The target is a tautomerase cis-CaaD-like domain-containing protein from Pleosporineae, possibly just one domain of it: MPHYMVYHSCDISQQQYQAFASALTKLHCDLFSAPSAFVNITFLPSPSSSSTSTSSPTVHTFVGAHSHPTNFIHAHLRPRGPSNAPKLHTLVTTTMALWSEHIGTDSGRLDDVKALHNVFIFEDLVAGAEQGFVVPRAGGEGEWARENMGEFERREREGDEGMGRLVGELKAKMGE

The starting binder is a nanobody of 112 residues: EVQLVESGGGLVQAGGSLRLSCVASGITISDKVMAWYRQPPGNERDWVATIFEKVTFSADSVKGRFTVSRDNAKNTLYLQMNSLEPEDTATYYCWDGSGYIWGQGTLVTVSS

The two are predicted to dock like this:
């Protein structure tokens, strides 16, 4: 249900993508009790040097009115109200730690090309649809899962691997 | 019922050490995001340190002095506090990020 957009000017390998995405998905699910199948993470690389490709335009970033490539994350979440502040603080600080664990450094310095230069959380996901389901409000996941379980299972039987993972996860939580 | 119970607080002289414990019941804390917060007298709760999987990190004010860890077999979160300063005087709270659950707190008083 959230969407994490990871913009980066530094080089990141496929193994690093997978490791960071897996850890960040687990962090989100632990903090917010979200189904992992509905956590979205998109990596958006910019061209980092001269390129002969015509497929990607050059990205231009300015900090303090000076041109500077950066790595940064925008997280779009459903609103949960002011009592959520400790979870949002934990999300920001732990995401920075996961970056240094899996991708780059913990310096935060603008002149460190492997630093995570900013993380901004937006509680702005007020409506959406995901995988053909209308997204519930934060806290409505239990009722939403019950109302849609029949459709999740139908799509699983039809070979939808994402729904198979979702159904497996929901049944494991119910058995706990 | 889910409960977090802190212990290990007390009076200590500046430069001393304490280890705080937070015993969890009703949940298994392995692989969960867990944190320590503190509330100095008359002030808001401040973040101290977080553990998630194998990653730990802490606030700049305690970095290098405080270490968060956990023992999954004992379902217990720890805060090792070294080189204590009078500014570390606070009630320390264990926090379970998944459930919005706080412990009752344990008081640490650091005398000069």
């Amino acid at each position: 249900m959230p969407h994490y957009m990871v913009y980066h000017s530094c080089d990141i390998s496929q193994q690093q993508y997978q490791a960071f995405a897996s850890a960040l998905t687990k962090l989100h699910c632990d903090l917010f009790s979200a189904p992992s199948a509905f956590v979205n993470i998109t990596f958006l690389p910019s061209p980092s040097s001269s390129s002969t490709s015509t497929s990607s335009p050059t990205v231009h970033t300015f900090v303090g009115a000076h041109s500077h490539p950066t790595n940064f994350i925008h997280a779009h979440l459903r609103p949960r109200g002011p009592s959520n502040a400790p979870k949002l603080h934990t999300l920001v600080t732990t995401t920075m730690a996961l970056w240094s664990e899996h991708i780059g450094t913990d310096s935060g310095r603008l002149d460190d090309v492997k630093a995570l230069h900013n993380v901004f959380i937006f509680e702005d996901l007020v409506a959406g649809a995901e995988q053909g389901f209308v997204v519930p409000r934060a806290g409505g996941e239990g009722e939403w899962a019950r109302e849609n379980m029949g459709e999740f299972e139908r799509r699983e039987r039809e070979g939808d691997e994402g729904m198979g993972r979702l159904v497996g996860e929901l049944k494991a939580k119910m058995g706990e | 019922e889910v409960q977090l119970v802190e212990s290990g607080g007390g009076l200590v002289q500046a430069g001393g050490s304490l280890r705080l414990s937070c015993v969890a019941s009703g949940i298994t804390i392995s692989d969960k995001v867990m944190a320590w917060y503190r509330q100095p007298p008359g002030n808001e709760r401040d973040w101290v340190a977080t553990i998630f999987e194998k990653v730990t990190f802490s606030a700049d004010s305690v970095k290098g002095r405080f270490t968060v860890s956990r023992d999954n077999a004992k379902n217990t979160l720890y805060l090792q506090m070294n080189s204590l300063e009078p500014e570390d005087t606070a009630t320390y709270y264990c926090w379970d990020g998944s459930g919005y659950i706080w412990g009752q707190g344990t008081l640490v008083t650091v005398s000069s």

The site is a helical face of the target, with residues numbered sequentially along each chain rather than by an antibody scheme. Leu27, Leu31, Thr90, Thr94 and Leu98 form a largely nonpolar patch, bordered by the charges of Lys26, Asp30, Lys87 and Glu101. The nanobody meets it with all three CDR loops and with framework residue Trp47. Every structure and outcome here is computed, and none has been measured in an experiment.

What happens if the first round makes K32D+S98A? The pair is predicted to be harmless. In CDR1, binder Lys32 forms a salt bridge with target Asp30, whereas Asp32 brings a like charge close to it. In CDR3, Ala98 still rests against Asp30 but lacks the backbone hydrogen bond that Ser98 makes to target Lys87. These contacts do not explain why the apparent losses cost so little. The starting design remains the current lead.

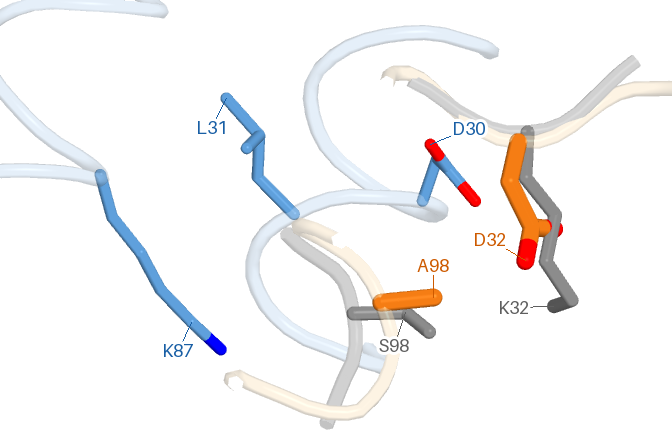
K32D+S98A near target Asp30, Leu31 and Lys87, with old side chains in gray, new ones in orange and target residues in blue. Throughout, dashed lines are the polar contacts of just the one model drawn; some don't hold up in repeat predictions, and the text doesn't count them.

How does G97H fare in CDR3? Predicted binding is about the same, so the lead stands. Binder Gly97 makes a backbone hydrogen bond to target Lys87, while His97 instead touches and hydrogen-bonds to target Thr90. The trade seems roughly even, though it shows that a side chain can fit here.

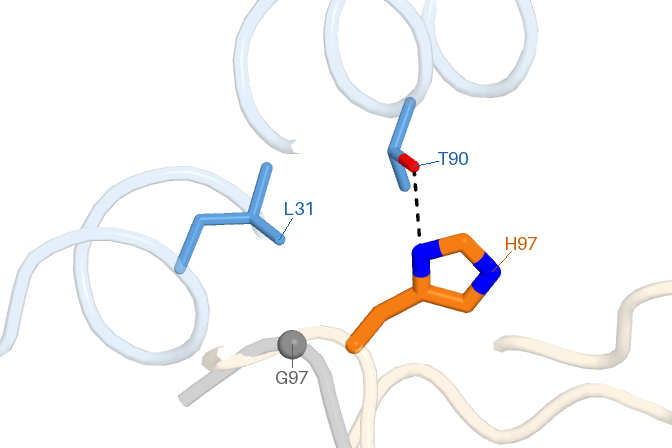
G97H beside target Leu31 and Thr90.

What about W95F, one aromatic for another? It is predicted to bind more weakly and is set aside. Trp95, in the binder's CDR3, lies against target Pro86, Lys87 and Thr90. The variant has no reliable modelled placement, so its contacts are unknown, but a single ring may cover this stretch less well than the broad indole.

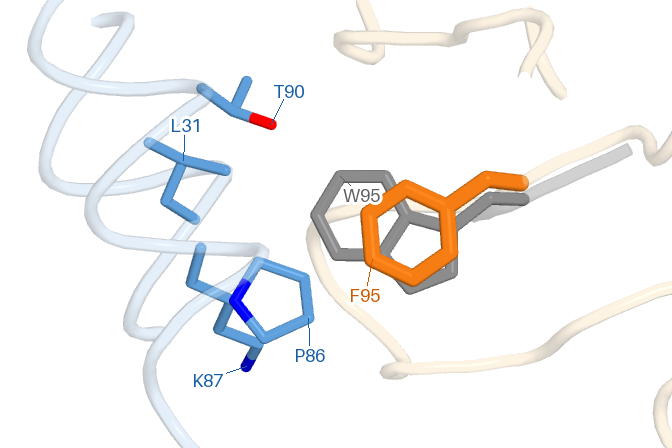
W95F among target Leu31, Pro86, Lys87 and Thr90.

Now take F52D in CDR2: what follows? This mutation is predicted to be very harmful, and the lead is unchanged. Binder Phe52 nestles among target Lys26, Leu27, Thr94 and Leu98. With aspartate, the binder cannot be positioned with confidence. Losing the ring and putting a charge beside two leucines are both plausible causes.

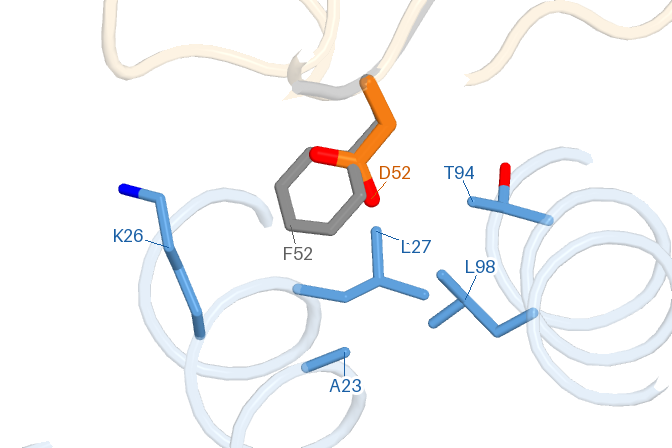
F52D, laid onto the earlier design's pose, with target Ala23, Lys26, Leu27, Thr94 and Leu98.

What does T50S+G99S do? It is predicted to be harmless, with no gain to carry forward. Thr50 in the binder's CDR2 only grazes target Thr90 and Thr94, and the smaller serine makes no lasting contact. CDR3 position 99 has no steady partner as either glycine or serine, so there seems to be little to lose at either spot.

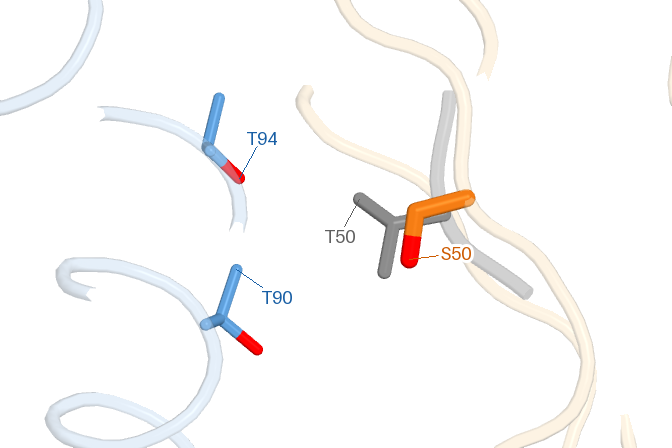
T50S near target Thr90 and Thr94.

And V33L+S98V, which enlarges two side chains? Weaker binding is predicted, and neither mutation is kept. Val33 in the binder's CDR1 sits against target Leu27, Leu31 and Thr90, and its backbone hydrogen-bonds to Asp30, which binder Ser98 also touches. The variant's placement is uncertain. Crowding around Asp30 is a reasonable guess, but the blame cannot be divided between the two changes.

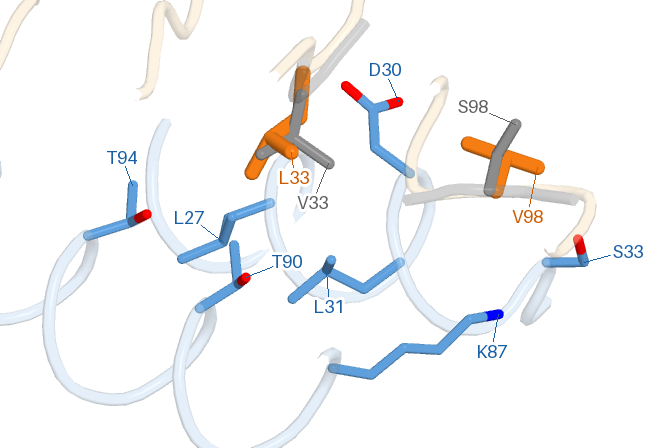
V33L+S98V with target Leu27, Asp30, Leu31, Ser33, Lys87, Thr90 and Thr94.

Where does V33I+W95P leave us? The variant is predicted to bind far more weakly and is dropped, with no dependable arrangement to inspect. Isoleucine adds a carbon where binder Val33 meets the target's leucines. Proline removes the indole that covers target Pro86, Lys87 and Thr90, and it also constrains the backbone. Either change could contribute.

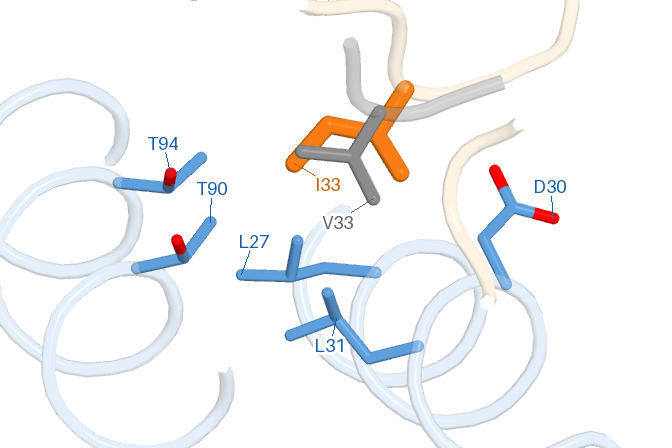
V33I beside target Leu27, Asp30, Leu31, Thr90 and Thr94.

What comes of V55Y in CDR2? It is predicted to be harmful, so valine stays. Binder Val55 touches target Ala97 and Glu101, while tyrosine keeps Glu101 and exchanges Ala97 for Leu98. Elsewhere, binder Tyr37 reaches target Pro86 and binder Asp31 loses its packing on Lys26. The bulky ring may shift the binder unfavorably, although the contacts alone do not settle it.

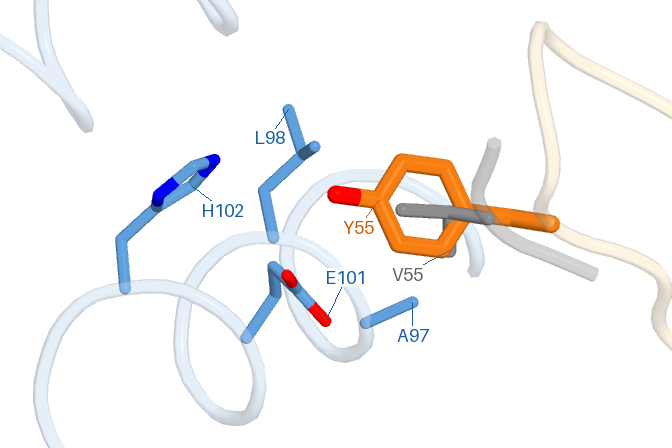
V55Y with target Ala97, Leu98, Glu101 and His102.

How about F52Y, which adds just a hydroxyl? Binding is predicted to be much weaker, and the mutation is rejected. No trustworthy fit replaces that of binder Phe52 against target Lys26, Leu27, Thr94 and Leu98. Aromatic character is evidently not enough: the pocket may have neither room nor a partner for a polar tip.

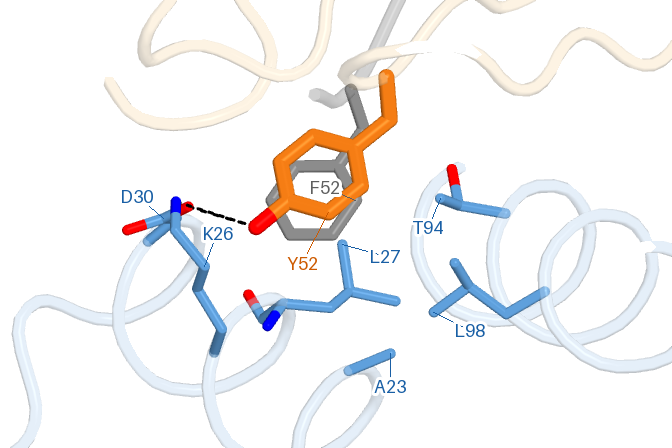
F52Y among target Ala23, Lys26, Leu27, Asp30, Thr94 and Leu98.

What if the round combines D31A+F52G? Together they are predicted to be very harmful, and the lead holds. Asp31 in the binder's CDR1 leans on target Lys26 and makes a backbone hydrogen bond to it. Alanine removes its charge, while glycine strips the whole side chain from binder position 52. The variant's position is unresolved. An emptied pocket would fit the earlier results at 52, but this pair does not isolate that cause.

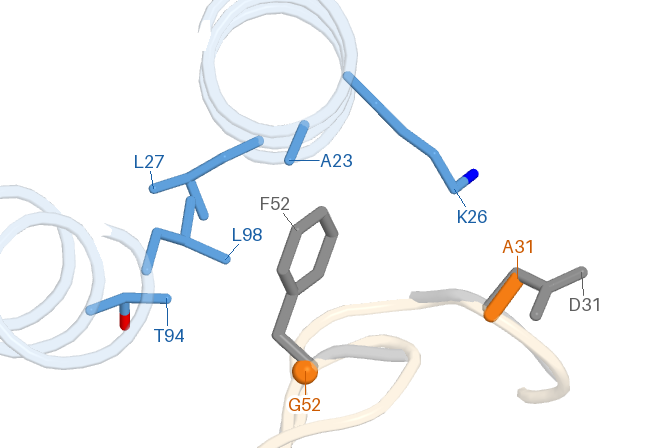
D31A+F52G, laid onto the earlier design's pose, with target Ala23, Lys26, Leu27, Thr94 and Leu98.

What does D31T do on its own? This one is predicted to be harmless, though it is not adopted. Binder Thr31 gives up the contacts with target Lys26 and merely brushes Asp30. Binder Glu53 and Tyr100 also slip off target Lys26 and Lys87, respectively. These contacts around the rim appear dispensable.

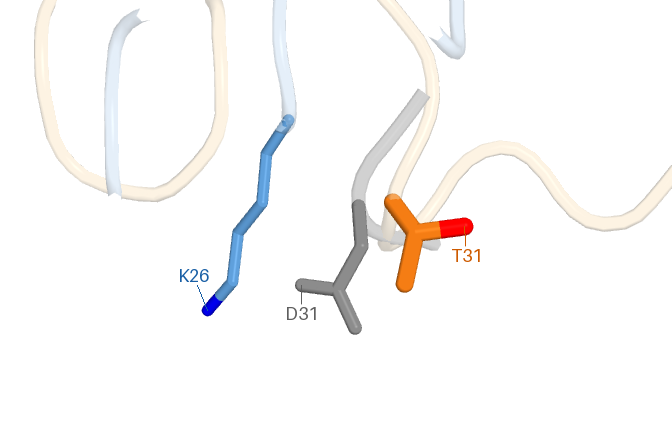
D31T near target Lys26.

Does G99E change anything? Predicted binding hardly moves, and the lead is retained. Like glycine and serine, glutamate at binder position 99 finds no steady target partner. Binder Asp31 and Glu53 stop packing on target Lys26, again at no evident cost.

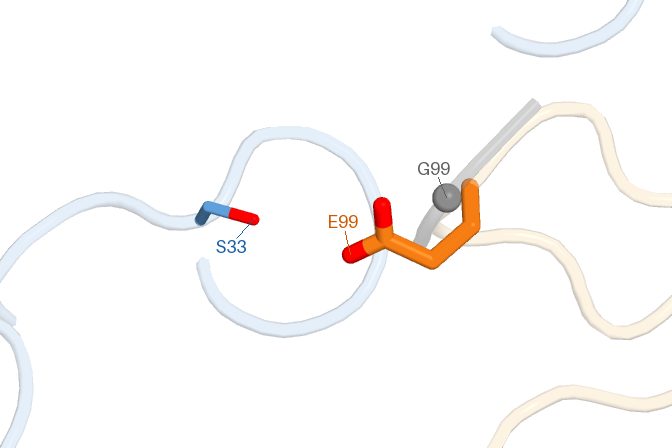
G99E near target Ser33.

What is the effect of F52H? It is predicted to bind far more weakly and is discarded. Histidine offers a flat ring, but a smaller and more polar one, and the binder's placement becomes uncertain. Taken together, the variants at binder position 52 suggest that the pocket by target Leu27 and Leu98 needs both the shape and the nonpolar surface of phenylalanine.

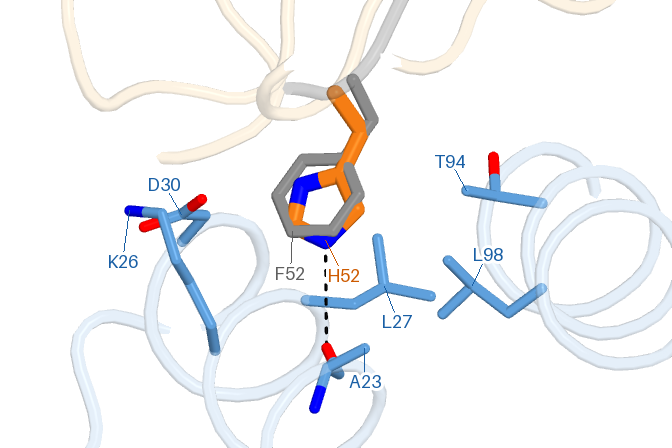
F52H among target Ala23, Lys26, Leu27, Asp30, Thr94 and Leu98.

How does S30E+G97V turn out? The pair is predicted to bind much more tightly and becomes the current lead. Binder position 30, in CDR1, has no stable target contact before or after. Val97 gives up glycine's backbone hydrogen bond to target Lys87 and settles against Leu31 and Thr90. Binder Ser98 gains hydrogen bonds to target Asp30, and Val55 reaches Leu98, while Asp31 and Glu53 lose their packing on target Lys26 and Trp47 leaves His89.

Valine's nonpolar contact with target Leu31, which histidine does not make, is an attractive explanation. Neither mutation is tested alone, however, so the credit belongs to the pair.

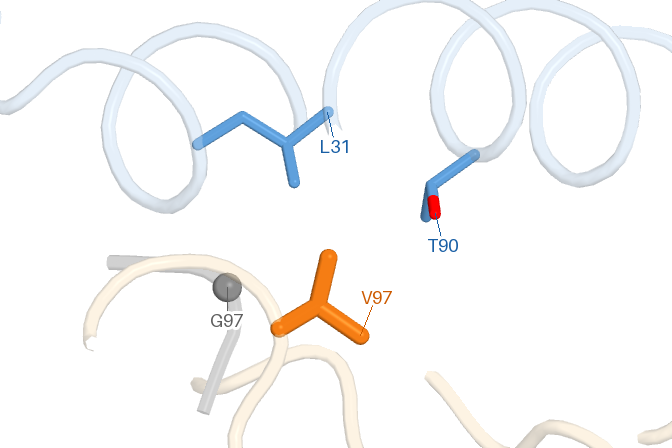
G97V against target Leu31 and Thr90.

On this new lead, what does F57A do? It is predicted to be helpful and is carried forward. Phe57 in the binder's CDR2 spans target Thr93, Thr94 and Ala97, whereas alanine touches only Thr93. Binder Trp47 now lies against target His89 and Thr93. Binder Val33 shifts from Thr90 to Asp30, a residue on which Lys32 stops packing and to which Ser98 loses a hydrogen bond. Removing the ring may let the framework settle closer to the helix, so a side chain with many contacts is not necessarily an asset.

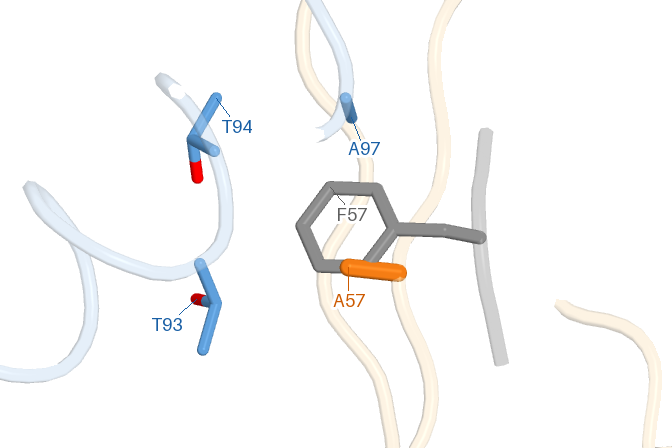
F57A beside target Thr93, Thr94 and Ala97.

And what of S98G? Tighter binding is predicted, and this variant takes over as the current lead. Binder Ser98 presses on target Asp30 and Leu31. Glycine sheds those contacts but keeps the backbone hydrogen bond to Lys87. Binder Lys32 packs on Asp30 again, while Tyr100 leaves Lys87. The useful part of position 98 may be its backbone, with glycine giving the loop more room or freedom.

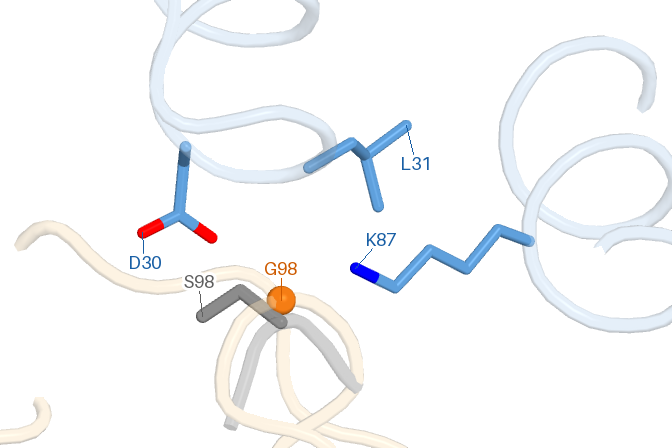
S98G with target Asp30, Leu31 and Lys87.

The best design overall carries S30E+F57A+G97V+S98G, has a confidently modelled interface and is predicted to bind far more tightly than the start: EVQLVESGGGLVQAGGSLRLSCVASGITIEDKVMAWYRQPPGNERDWVATIFEKVTASADSVKGRFTVSRDNAKNTLYLQMNSLEPEDTATYYCWDVGGYIWGQGTLVTVSS

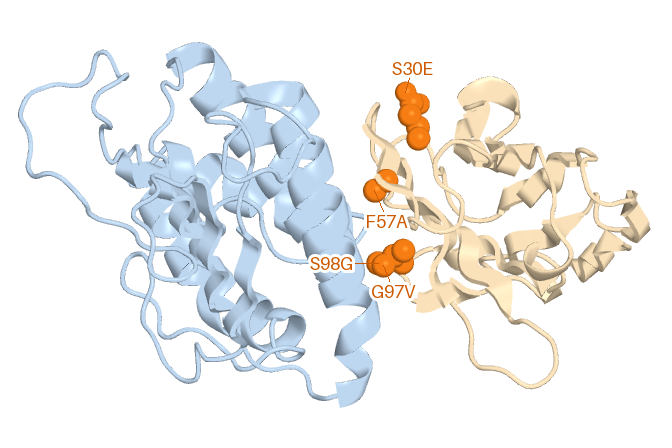
The whole final complex, with the target in pale blue, the binder in pale orange and side chains that differ from the start as orange spheres.

So what does this target want from a binder? The predictions favor, above all, phenylalanine at binder position 52, set among target Lys26, Leu27, Thr94 and Leu98. They favor tryptophan at 95 over target Pro86, and compact valines at 33 and 97 against target Leu31, with the caveat that Val97 arrives together with Glu30 and that position 33 is varied only in pairs. Valine suits 55, alanine suits 57, where it may leave room for binder Trp47, and glycine suits 98, whose backbone bonds to target Lys87.

At the rim, binder Lys32, Glu53 and Lys54 form modelled salt bridges with target Asp30, Lys26 and Glu101, though none is shown to be essential. Binder positions 31, 50 and 99 tolerate the changes tried at little predicted cost. The predictions argue against polar or smaller replacements at 52, a smaller side chain at 95, bulky rings at 55 or 57, and enlarging 33 and 98 together.